Scientist: The target is the CBS domain of human H(+)/Cl(-) exchange transporter 4: MRPRRGEPPLSVLTQDSMTVEDVETLIKETDYNGFPVVVSRDSERLIGFAQRRELILAIKNARQRQE

The starting design is an 86-residue minibinder: SEDWLLGILAAANAPANEFIRLMDDGGGDADVRALIKQFPSKKKLKASLKRHLKDLKIEFKQEKSKRYRKLHRRLIRYLKIAIRLI

Computed backbone of the complex, before any changes:
């Protein structure tokens, strides 16, 4: 586990503010097995728990569709 | 975009997320049992929920943030309830 210097580890995904690039960076920089997903930081309403392997696969599939 | 994350969760076909959303919206045991009935294999459903629960417990042990630990505890509680009702 390698948090970014000067910040707490980002361990929660926010639906309303995160991009594909944010998630790709998080996957590269951490070894978390999965992430709670909330609508927003303020609401903390839970949408799910995104497993790392599912995120990796989904990003690959999404990138292929853009080609 | 925020729609992208919802699409990922749906496309992963992960039953855990359906139970999480249901219970976080206030669903009770009857609602959970009704959702369980929609799955053709209870054995596969239970195995899938247990895999999510395992990953959740690993992340909970590593989480230092008091706020995020509360989110993890809620998720763990929901999956334990769903598994128990199968």
């Amino acid at each position: 586990m390698r948090p970014r210097r000067g910040e707490p580890p980002l361990s929660v995904l926010t639906q309303d503010s995160m991009t594909v690039e944010d998630v790709e960076t998080l996957i590269k920089e951490t070894d978390y097995n999965g992430f709670p997903v909330v609508v927003s930081r303020d609401s903390e309403r839970l949408i799910g728990f995104a497993q790392r392997r599912e995120l990796i696969l989904a990003i690959k599939n999404a990138r292929q569709r853009q080609e | 975009s925020e729609d992208w994350l919802l699409g990922i969760l749906a496309a992963a076909n992960a039953p855990a997320n359906e139970f999480i959303r249901l219970m976080d919206d206030g669903g009770g045991d009857a609602d959970v049992r009704a959702l369980i009935k929609q799955f053709p294999s209870k054995k596969k459903l239970k195995a899938s929920l247990k895999r999510h629960l395992k990953d959740l417990k690993i992340e909970f042990k590593q989480e230092k943030s008091k706020r995020y630990r509360k989110l993890h505890r809620r998720l763990i509680r929901y999956l334990k309830i769903a598994i128990r009702l199968i």

Where do they meet?

Colleague: The binder's helices cover target strands around P36 and F49, the neighboring loops and a helical patch near L55. All structures and outcomes here are inferred by computation, not observed.

Scientist: What comes of the first round's replacements, E59L and H72V?

Colleague: Binder E59 touches target Y32 and N33, hydrogen-bonding to the latter's backbone, while H72 rests on target P36. The pair ranks lower than the start. Leucine meets target Y32 and F49 without that bond, and valine hardly reaches P36. Either loss could matter.

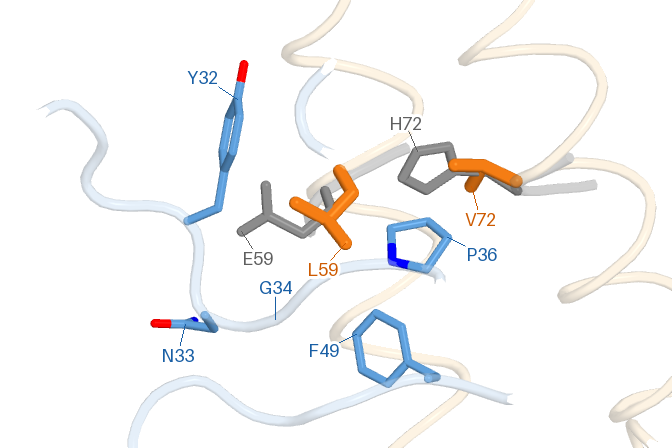
E59L and H72V near target Y32, N33, P36 and F49, with old side chains gray, new ones orange and target residues blue. Each close-up shows one of several predicted models, with close polar atoms joined by dashes; the text follows the consensus of the predictions, so the two can differ.

Scientist: And L9I with R74W?

Colleague: Binder L9 sits against target V37, I47 and A50; R74 touches target L46 and bonds to the E44 backbone. This variant ranks lower. Isoleucine keeps only V37, and tryptophan loses the bond and merely grazes L46, suggesting a poorer fit at both sites.

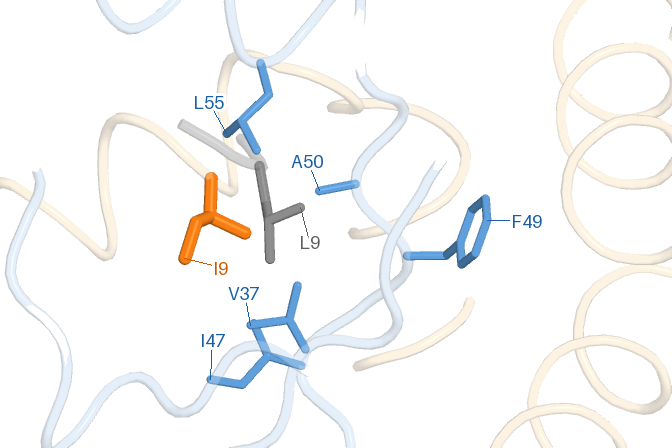
L9I beside target V37, I47 and A50.

Scientist: What about I58T and R67Y?

Colleague: Binder I58 skims target N33, while R67 forms a salt bridge with target E44 and bonds to the R41 backbone. The result ranks lower. Threonine remains marginal; tyrosine touches E44 and bonds to the target's S43 backbone. Losing a polar link to E44 may contribute.

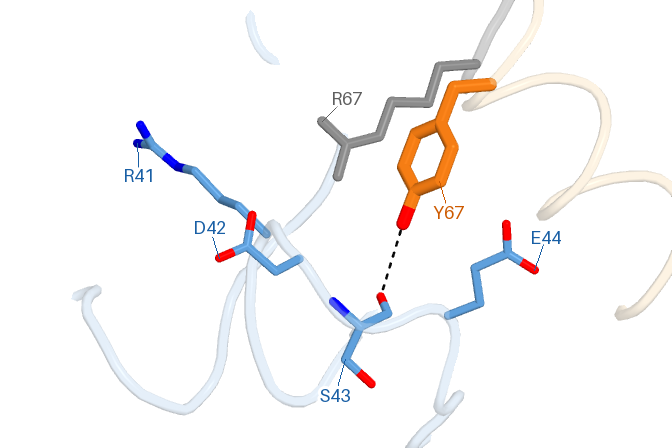
R67Y near target R41, S43 and E44.

Scientist: How do D24F and L56T fare?

Colleague: Binder D24 hydrogen-bonds to the target's L46 backbone, and L56 leans on target F49. They rank far lower, with no reliable placement of the binder. Phenylalanine cannot make that bond and threonine offers less hydrophobic surface, both plausible causes.

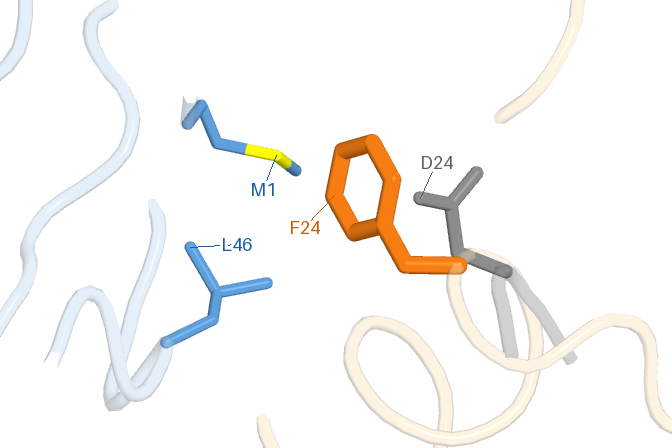
D24F with target M1 and L46, the old binder superimposed on the new pose.

Scientist: Suppose the replacements are D55Y and L71R?

Colleague: Binder D55 touches target F49, bonds to Q51 and pairs with positive R53; binder L71 contacts target V12, V38 and E44. This design ranks far lower, and its arrangement is uncertain. Possibly tyrosine disrupts the polar contacts, or arginine's charge suits the valines poorly.

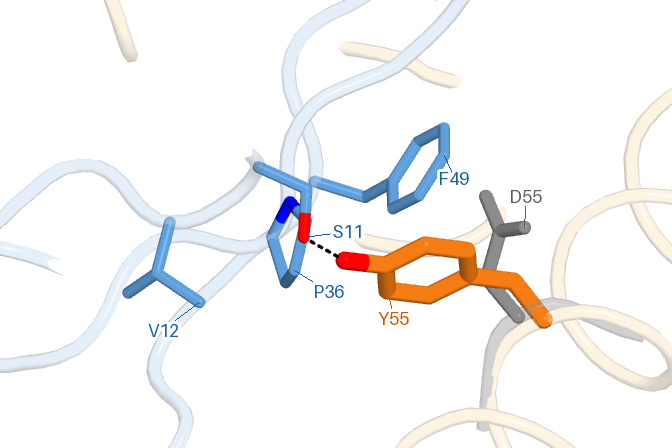
D55Y with target S11, V12, P36 and F49, the old binder overlaid on the new pose.

Scientist: What happens with N17H and H52T?

Colleague: Binder N17 touches target G48 and bonds to the F49 backbone; H52 lies against target F49 and Q51. The combination ranks lower. The new histidine bonds to the target's I47 backbone instead, and threonine loses Q51, which may loosen the fit along this strand.

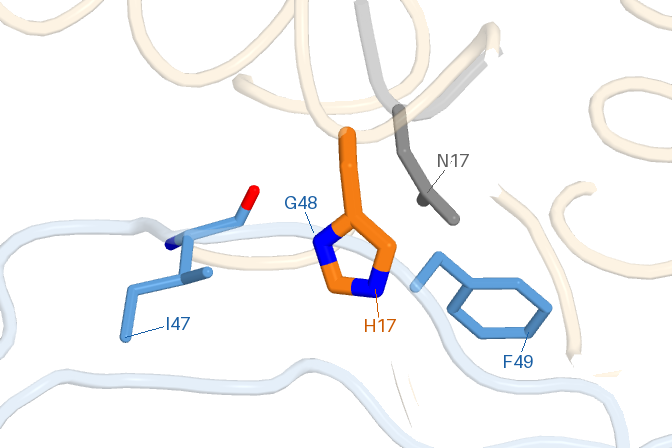
N17H beside target I47, G48 and F49.

Scientist: And R21F with R74G?

Colleague: These binder arginines bond to the target backbone at I47 and E44, respectively. Replacing both ranks far lower and leaves no dependable model of the complex. Neither new residue can supply a side-chain hydrogen bond, and glycine may also destabilize its helix.

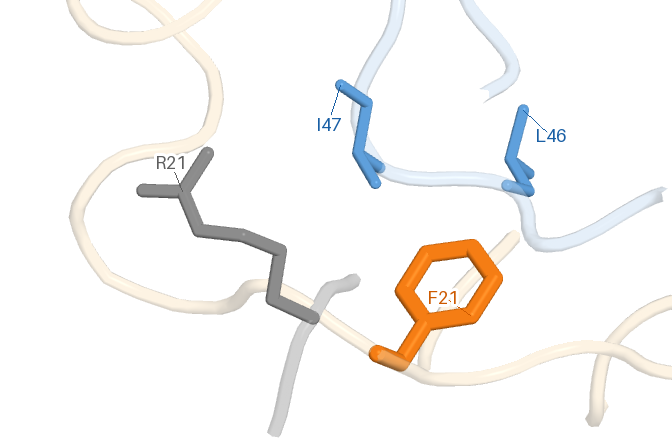
R21F near target L46 and I47.

Scientist: Where do A14N and L75Q land?

Colleague: Binder A14, in a loop, brushes target E54, while L75 nestles among target P36, L46 and F49. They rank lower. The binder shifts, asparagine stays peripheral, and glutamine loses P36. A polar amide probably suits this hydrophobic patch less well.

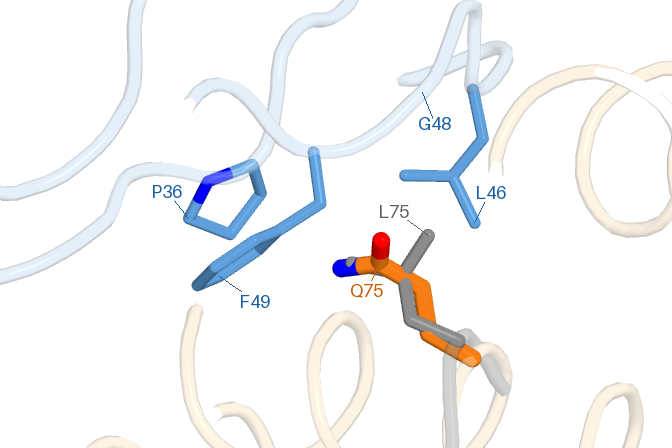
L75Q among target P36, L46 and F49.

Scientist: What of L9Y and H72W?

Colleague: Binder L9 occupies the target's V37, I47 and A50 patch, and H72 meets target P36. This round ranks far lower. Yet tyrosine adds bonds to the target backbone at I47 and G48, and tryptophan adds target F49. Those gains don't explain the result; the bulk may disturb neighbors, since binder R21 loses its backbone bond.

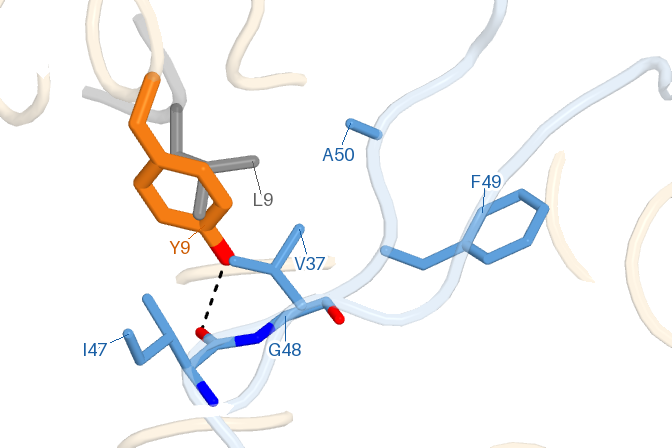
L9Y beside target V37, I47 and G48.

Scientist: How about E2P and R51S?

Colleague: Binder E2 touches target Q15, and R51 sits near the similarly charged target R53. The pair ranks higher and becomes the best design so far. Proline makes little contact, while serine hydrogen-bonds to target Q51. Trading repulsion for a bond is a plausible reason, though neither replacement is tested alone.

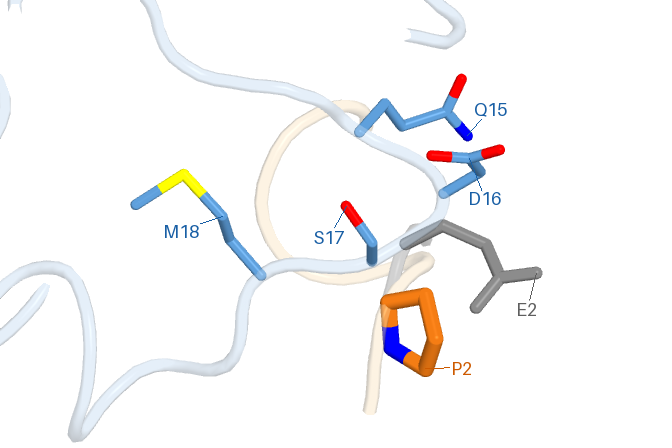
E2P near target Q15 and D16.

Scientist: Building on that, what do Q62R and L75I do?

Colleague: Binder Q62 scarcely reaches target Y32; L75 contacts target P36, L46 and F49. The design ranks slightly higher, so both carry forward. Arginine lies against Y32 and gains a salt bridge and backbone bond with target D31. Isoleucine keeps P36 and L46, and as the binder shifts, its H52 bonds to target F49 and Q51. These polar links may outweigh lost packing.

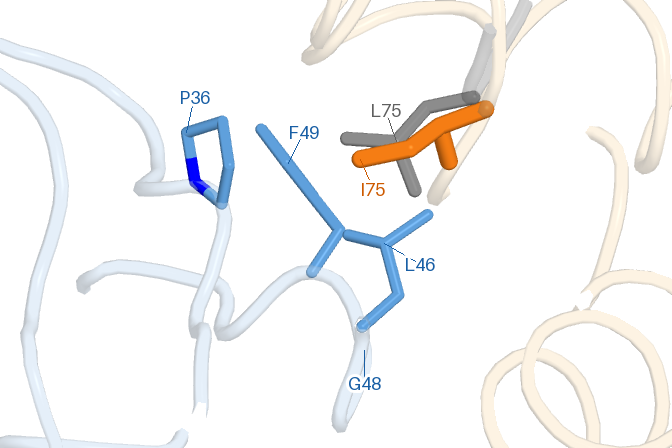
L75I with target P36, L46 and F49.

Scientist: And E59Q with R74F?

Colleague: Binder E59 now bonds to both backbone and side chain of target N33; R74 still holds the target's E44 backbone. This ranks lower than the best design so far. In a shifted pose, glutamine retains the backbone bond but not the other, and phenylalanine just brushes target L46. The missing hydrogen bonds are a likely cost.

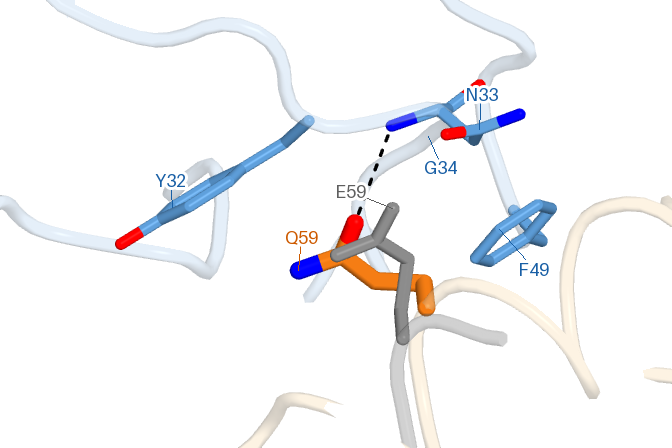
E59Q beside target Y32 and N33.

Scientist: What if E59L accompanies R67Y?

Colleague: Binder E59 engages target N33, and R67 pairs with target E44. The variant ranks far lower. The binder moves, leucine leaves N33 to lie against target S11, Y32 and P36, and tyrosine cannot keep the salt bridge. Hydrophobic contact apparently fails to compensate for those polar links.

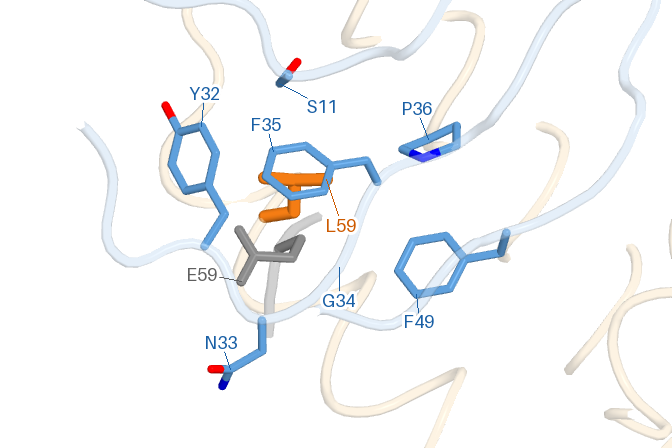
E59L near target S11, Y32, N33 and P36.

Scientist: How do W4N and A11I compare?

Colleague: Binder W4 now touches target Q15 and M18 through V20, bonding to the M18 backbone; A11 meets target L55. They rank slightly higher and are kept. Asparagine makes little contact, but isoleucine reaches target A58, while binder I8 gains target V20 and binder L9 regains target V37. The first helix may settle better.

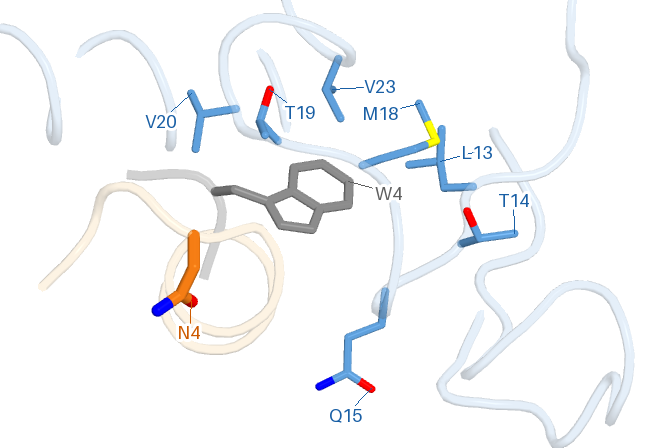
W4N near target Q15, M18 and V20.

Scientist: And R67H with L71M?

Colleague: Binder R67 links target R41 and E44; L71 contacts target V12, P36, V38 and L46. The design ranks about level, so neither is adopted. Histidine hydrogen-bonds to E44 and methionine preserves most of the packing, suggesting that the salt bridge itself is dispensable.

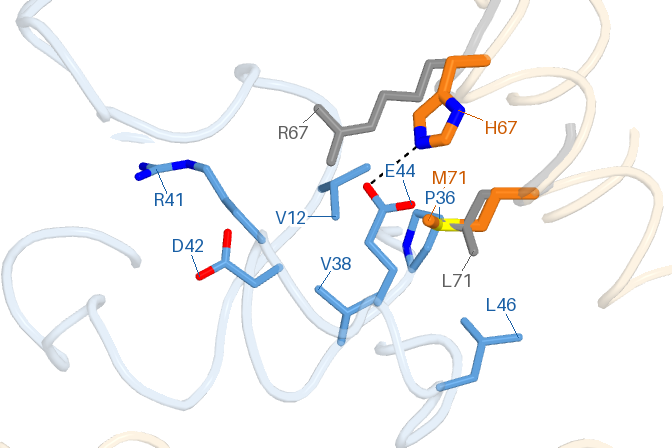
L71M and R67H with target P36, V38, E44 and L46.

Scientist: Which design is best overall?

Colleague: The one carrying E2P, W4N, A11I, R51S, Q62R and L75I ranks far higher than the start, with a confidently predicted interface: SPDNLLGILAIANAPANEFIRLMDDGGGDADVRALIKQFPSKKKLKASLKSHLKDLKIEFKREKSKRYRKLHRRIIRYLKIAIRLI

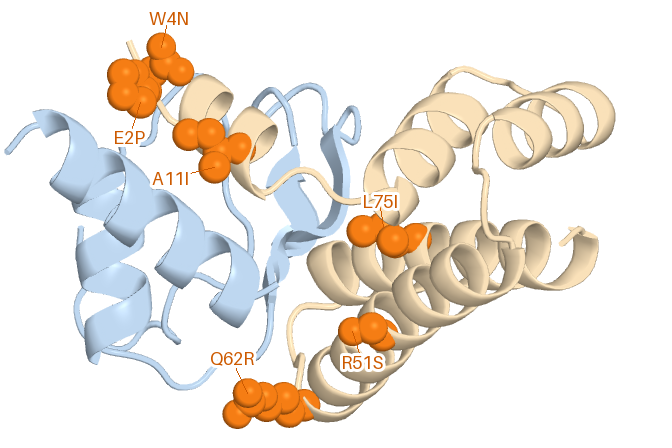
The final complex, target pale blue and binder pale orange, with side chains that differ from the start as orange spheres.

Scientist: So what does this target want?

Colleague: The predictions favor aliphatic side chains on its hydrophobic patches: binder L9 against target V37 and I47, L56 against target F49, and I75 with leucine or methionine at 71 against target P36 and L46. Around these, they favor hydrogen bonds to the target backbone from binder N17, R21, D24, H52, E59 and R74. Binder S51 and D55 suit target Q51, R62 complements target D31, and arginine or histidine at 67 partners target E44.

Because the replacements come in pairs, individual preferences remain inferences. Still, the predictions argue against trading those backbone bonds for hydrophobic bulk, putting polar or oversized residues into the hydrophobic patches, and placing positive charge beside target R53.